A nanobody against a plant telomere maintenance protein

The target is a telomere-length maintenance and DNA damage repair domain-containing protein from Pentapetalae, possibly just one domain of it.

Target sequence: MVTSRDVQEIVSKLSSDKAKTREEGIKFLNTWLEGERSIGFCKYLGKKTAELKPDEIPHSETWPFFTNLLIQCASLEISSSSKRRLPKLICAKSLRIVVQHAEDDKFSGKRLPLLAVVKNLFNHICEVLHNDNVPSFQLEYGIILRHLLTVRDYRFQMKRRTYCSESMISTNNL

Starting nanobody sequence: QVQLQESGGGLVQPGGSLRLSCAASGTLGDFGMLGWYRQAPGKERELVASILRTGIAIYAESVEGRFTISRDNVKNTLYLQMNSLKPEDTAMYYCRDVSSVSWGQGTQVTVSS

The predicted pose of the binder on its target:
Amino acid sequence: MVTSRDVQEIVSKLSSDKAKTREEGIKFLNTWLEGERSIGFCKYLGKKTAELKPDEIPHSETWPFFTNLLIQCASLEISSSSKRRLPKLICAKSLRIVVQHAEDDKFSGKRLPLLAVVKNLFNHICEVLHNDNVPSFQLEYGIILRHLLTVRDYRFQMKRRTYCSESMISTNNL
Amino acid sequence: QVQLQESGGGLVQPGGSLRLSCAASGTLGDFGMLGWYRQAPGKERELVASILRTGIAIYAESVEGRFTISRDNVKNTLYLQMNSLKPEDTAMYYCRDVSSVSWGQGTQVTVSS
Repeated sequence: MVTSRDVQEIVSKLSSDKAKTREEGIKFLNTWLEGERSIGFCKYLGKKTAELKPDEIPHSETWPFFTNLLIQCASLEISSSSKRRLPKLICAKSLRIVVQHAEDDKFSGKRLPLLAVVKNLFNHICEVLHNDNVPSFQLEYGIILRHLLTVRDYRFQMKRRTYCSESMISTNNL
Repeated sequence: QVQLQESGGGLVQPGGSLRLSCAASGTLGDFGMLGWYRQAPGKERELVASILRTGIAIYAESVEGRFTISRDNVKNTLYLQMNSLKPEDTAMYYCRDVSSVSWGQGTQVTVSS
């Protein structure tokens, strides 16, 4: 069963100012997302997000915070001059899994925190797909992009970006 | 819509320090992810530090321990304190709200050998 301590440990590693500690956190998160704890982890974040008050800033155990932190980590790993592909792929995979579970319809009426995260996520995806042709990145980020484009409230926010052409979006939707 | 203006660049000796500033004209979003990027001649633009509205700051491995990103939400300003500068840090530095697609003019940092 996923606990508050489990989530806080992952968040602590991902929010470290030390790149090696963040890499350790990303690898640890991957072992969870590849195992039986994936569903429990995502349900925990969903439950905490549903408990947010309309004007409350999302805290570290919620979908908006956790997704935004993952985007922050992934942006550093992808834009770094490092050629280590494994941490980059794990970040992309983690984002896909987190976002897929965040598409639960019970969040559709509480979109303000999710909208800001969706803008960050869209920019990140477009920058990666524009600048990096690794097929496994294209698969993971293409799946996220398809989910974002099929949710009506998010689709309007995404159509204005020069980084993502219609042909690129079609290719990534498989 | 937020306009961002970079300042504080200059010429400095190896081992020296600089503090970059990024003034915002407008309201930053509640989930704003702010970052400092740099682009050296002939290289791709790279993110070197980012900070969430919550204050969580993380750094590229190449600058960890030497650079500190911070934000002042009252003054609507982002800072990058750069210590122990190396010739490899020579680049045009840009600040950016991750939810924005536009880039500023940047501020040049030159660490002369």

Numbering is sequential along each chain and follows no antibody scheme. All structures and binding outcomes here are predicted rather than measured.

The site is mostly helical. The binder's CDR2 loop lies around target Q72 and reaches toward target S15, R22 and F65. CDR1 meets target N68, I71 and A116, while CDR3 meets target K119, N123 and E127. The framework also takes part, with binder L47 resting against target S75 and L76. Every edit is made in the binder.

The first trial combines I58L in CDR2 with S100G in CDR3, and the model predicts impaired binding relative to the start. Binder I58 sits among target S15, R22, Q72, C73 and L76, whereas binder S100 only grazes target N123. The variant cannot be placed reliably on the target, and the effects of its edits cannot be separated here. The starting design is retained.

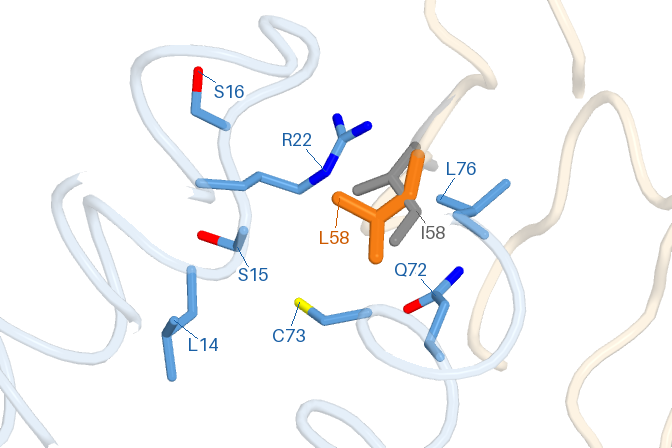
I58L beside target S15, R22, Q72 and L76, with the old side chain gray, the new one orange and target residues blue. In every panel, a dashed line is a polar contact in that particular model; the discussion ignores those that don't recur across predictions.

For M33H in CDR1, the predicted effect is strongly unfavorable. The methionine lies against target N68, I71 and Q72, and with histidine no dependable binding mode emerges. A flexible, nonpolar chain presumably follows this helix surface better than a rigid, polar ring. The edit is dropped.

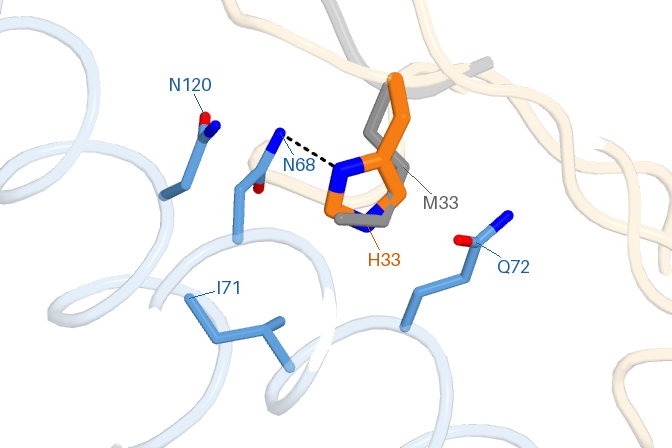
M33H beside target N68, I71, Q72 and N120.

Carrying A57V in CDR2, the nanobody is expected to bind far more weakly than the start. The alanine only brushes target S15, D17 and Q72, yet the valine variant has no convincing placement. A branched side chain may crowd the interface or distort the segment between binder I56 and I58. Alanine stays.

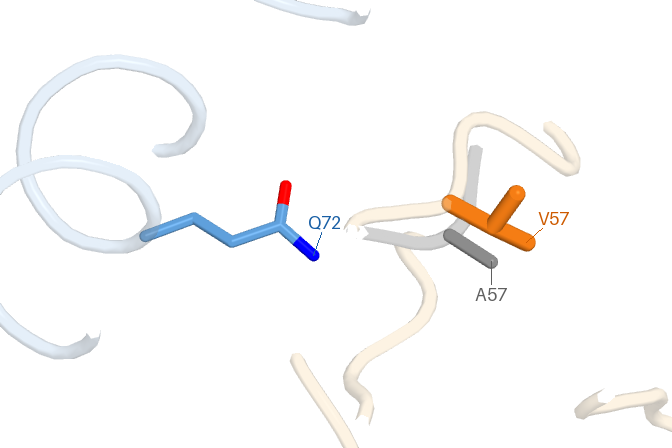
A57V beside target Q72.

The model gives R53N with I58F, both in CDR2, greatly impaired binding. Binder R53 rests on target I57, and binder I58 fills the patch between target R22 and L76. The new contacts are uncertain. Phenylalanine may be too bulky for that patch, or asparagine too short to replace arginine, and neither is kept.

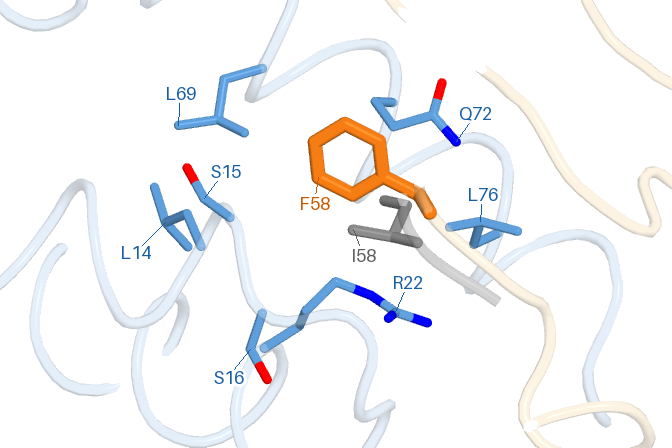
I58F beside target S15, R22, L69, Q72 and L76.

I58L on its own is computed to be favorable. Leucine meets the same target residues as isoleucine: S15, R22, Q72, C73 and L76. Elsewhere, binder F31 gains packing against target N68, and binder E61 loses its salt bridge to target R84. These contacts do not clearly explain the gain, although leucine's different branching may fit more comfortably. The first trial's loss now points to S100G, alone or in combination. The I58L variant becomes the best design so far.

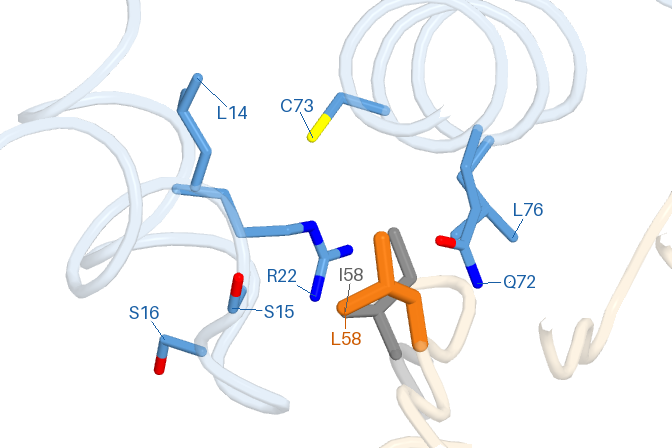
I58L beside target S15, R22, Q72, C73 and L76.

With G32E in CDR1 and I56V in CDR2, the nanobody is predicted to bind more strongly than the best design so far. The glycine has no persistent contact, while glutamate lightly reaches target N68, A116 and N120. Valine preserves isoleucine's packing against target S15 and F65 and its backbone hydrogen bond to target Q72. Binder L52 settles onto target N68, as binder F31 gives up packing against target P58, P64 and N68. A small resettling of the loops may be responsible, but neither edit can be credited alone. Both are carried forward.

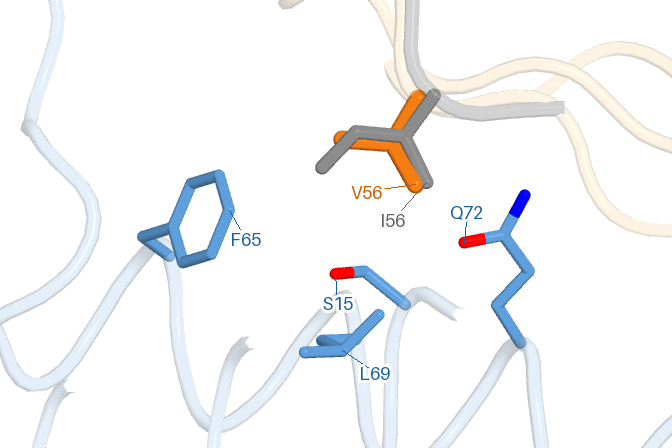
I56V beside target S15, F65, L69 and Q72.

Modelled binding is essentially unaltered by I51V in CDR2. Either side chain makes only marginal contact with target Q72, so the missing carbon probably contributes little to the interface. The best design so far keeps isoleucine.

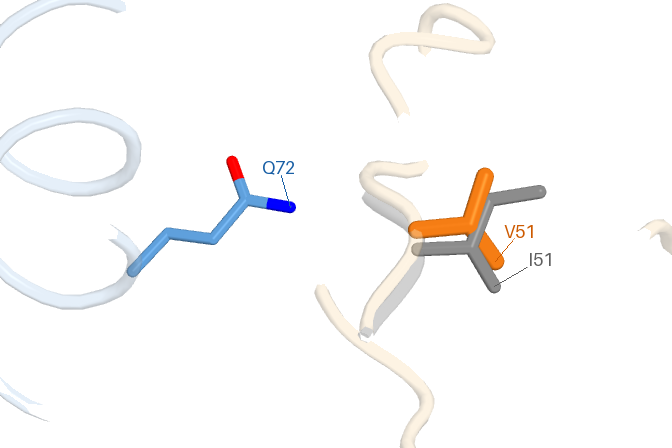
I51V beside target Q72.

The CDR3 pair V98F and V101G is favorable in the prediction. In the best design so far, both valines merely skim target N123. Binder F98 now makes a backbone hydrogen bond to that residue, binder G101 remains peripheral, and binder S99 loses packing against target N120. Since the bond involves the main chain, the benefit may come from loop shape more than from aromatic contact. The edits are adopted together, their separate shares unknown.

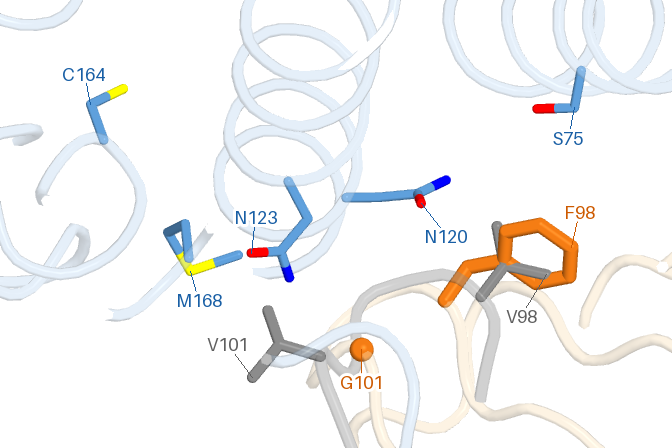
V98F and V101G with target S75, N120, N123, C164 and M168.

Carrying D30Y in CDR1 and R96L in CDR3, the nanobody is expected to be a far weaker binder than the best design so far. It docks differently, with the tyrosine against target I57 and P58, whereas the aspartate lay against target A116. The salt bridge from binder R96 to target E127 disappears, and leucine only grazes target N120. Losing that charge pair is a plausible cause, though the tyrosine may also drive the shift. Both edits are discarded.

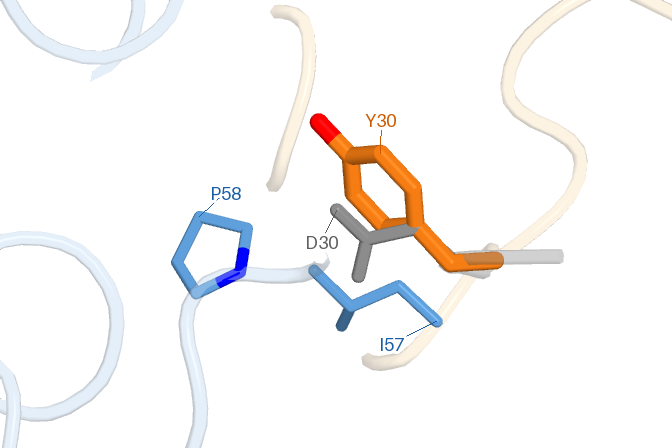
D30Y beside target I57 and P58, with the old binder laid onto the new pose.

For M33A in CDR1 with L52V in CDR2, the model predicts severely impaired binding. At this stage binder M33 contacts target I71, Q72 and N120, and binder L52 contacts target N68 and Q72. Shortening both probably leaves a gap over the helix, although the variant yields no reliable complex to confirm it. Neither edit is kept.

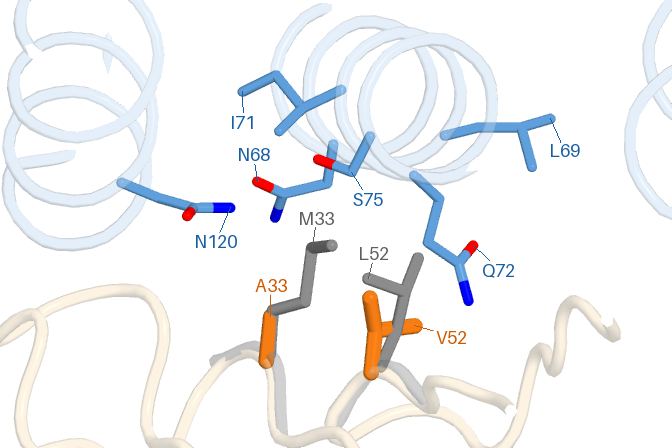
M33A and L52V near target N68, I71, Q72 and N120, with the variant laid onto the earlier design's pose.

S50Q in CDR2 with S99D in CDR3 is computed to be highly unfavorable. Binder S50 hydrogen-bonds to target Q72 through both backbone and side chain, and binder S99 makes a backbone hydrogen bond to target N123. The variant's position is unresolved. Glutamine may be too long for the serine's close-range bonding, or the added charge may disturb CDR3. Both serines stay.

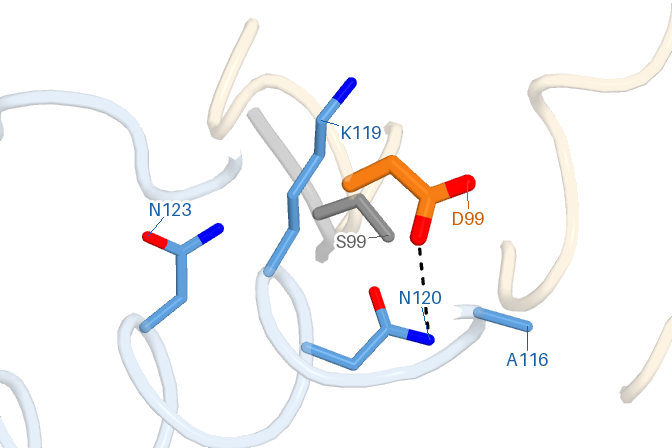
S99D beside target A116, K119, N120 and N123.

With M33W and S50A, the nanobody is predicted to bind much more weakly than the best design so far. Tryptophan puts a large ring where methionine fits against target I71 and Q72, and alanine removes the hydroxyl that bonds to target Q72. Either could explain the lack of a credible docking, and the pair is set aside.

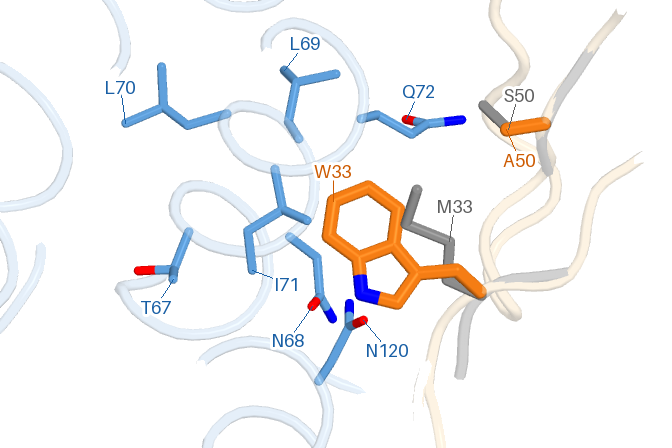
M33W and S50A near target N68, I71, Q72 and N120, with the variant laid onto the earlier design's pose.

The model reports impaired binding for M33V with L58S. Valine touches target N68 in place of I71, Q72 and N120. Serine contacts and hydrogen-bonds to target Q72 but gives up the rest of leucine's patch. The backbone bonds from binder S50 and V56 to target Q72 give way to one from binder I51, and binder E64 loses its bond to the backbone of target A19. The new polar contacts apparently do not repay these losses, and neither edit is retained.

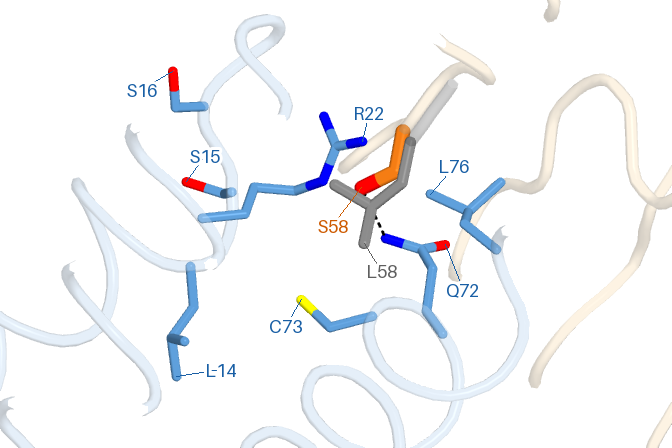
L58S beside target S15, R22, Q72, C73 and L76.

L58V with S99G has no clear predicted effect. Valine holds on to target R22, Q72 and L76 but no longer reaches S15 or C73. Glycine keeps the backbone bond to target N123 and adds another to target N120, while binder M33 gains contact with target N68. Gains and losses may cancel, or both may be small. The best design so far is unchanged.

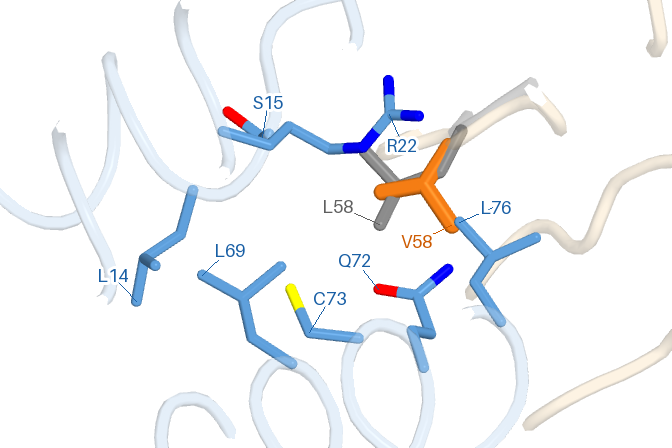
L58V beside target S15, R22, Q72, C73 and L76.

Carrying S50R in CDR2 and S102L in CDR3, the nanobody is expected to bind far more weakly than the best design so far. Binder S102 has no lasting contact, so suspicion falls on the long, charged arginine replacing the small serine at target Q72. With no trustworthy structure for the variant, this remains an inference. Both edits are dropped.

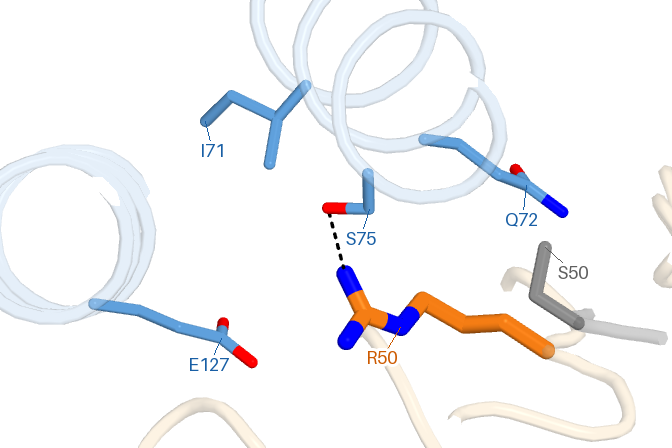
S50R beside target I71, Q72, S75 and E127.

The best design overall carries G32E, I56V, I58L, V98F and V101G. It is predicted to bind far better than the start, with moderate confidence in the modelled interface.

Final sequence: QVQLQESGGGLVQPGGSLRLSCAASGTLGDFEMLGWYRQAPGKERELVASILRTGVALYAESVEGRFTISRDNVKNTLYLQMNSLKPEDTAMYYCRDFSSGSWGQGTQVTVSS

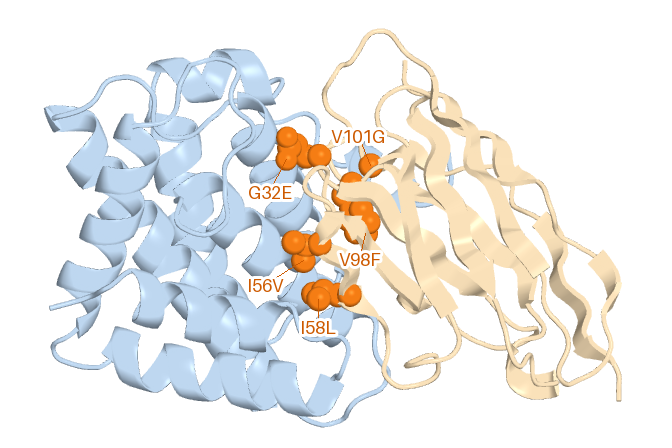
The final complex, with the target pale blue, the binder pale orange and side chains that differ from the start as orange spheres.

The predictions favor a binder that closely surrounds target Q72. Binder position 50 supplies a small hydrogen-bonding serine, and medium-sized nonpolar side chains pack nearby: methionine at 33, leucine at 52 and 58, and valine at 56. In CDR3, they favor keeping binder R96 opposite target E127, along with backbone bonds from binder positions 98 and 99 to target N123. Single edits support leucine over isoleucine at 58, and argue against histidine at 33 and valine at 57. Paired edits, less conclusively, argue against replacing binder S50 or R96, shrinking or enlarging binder M33, placing serine or phenylalanine at 58, and introducing glycine at 100.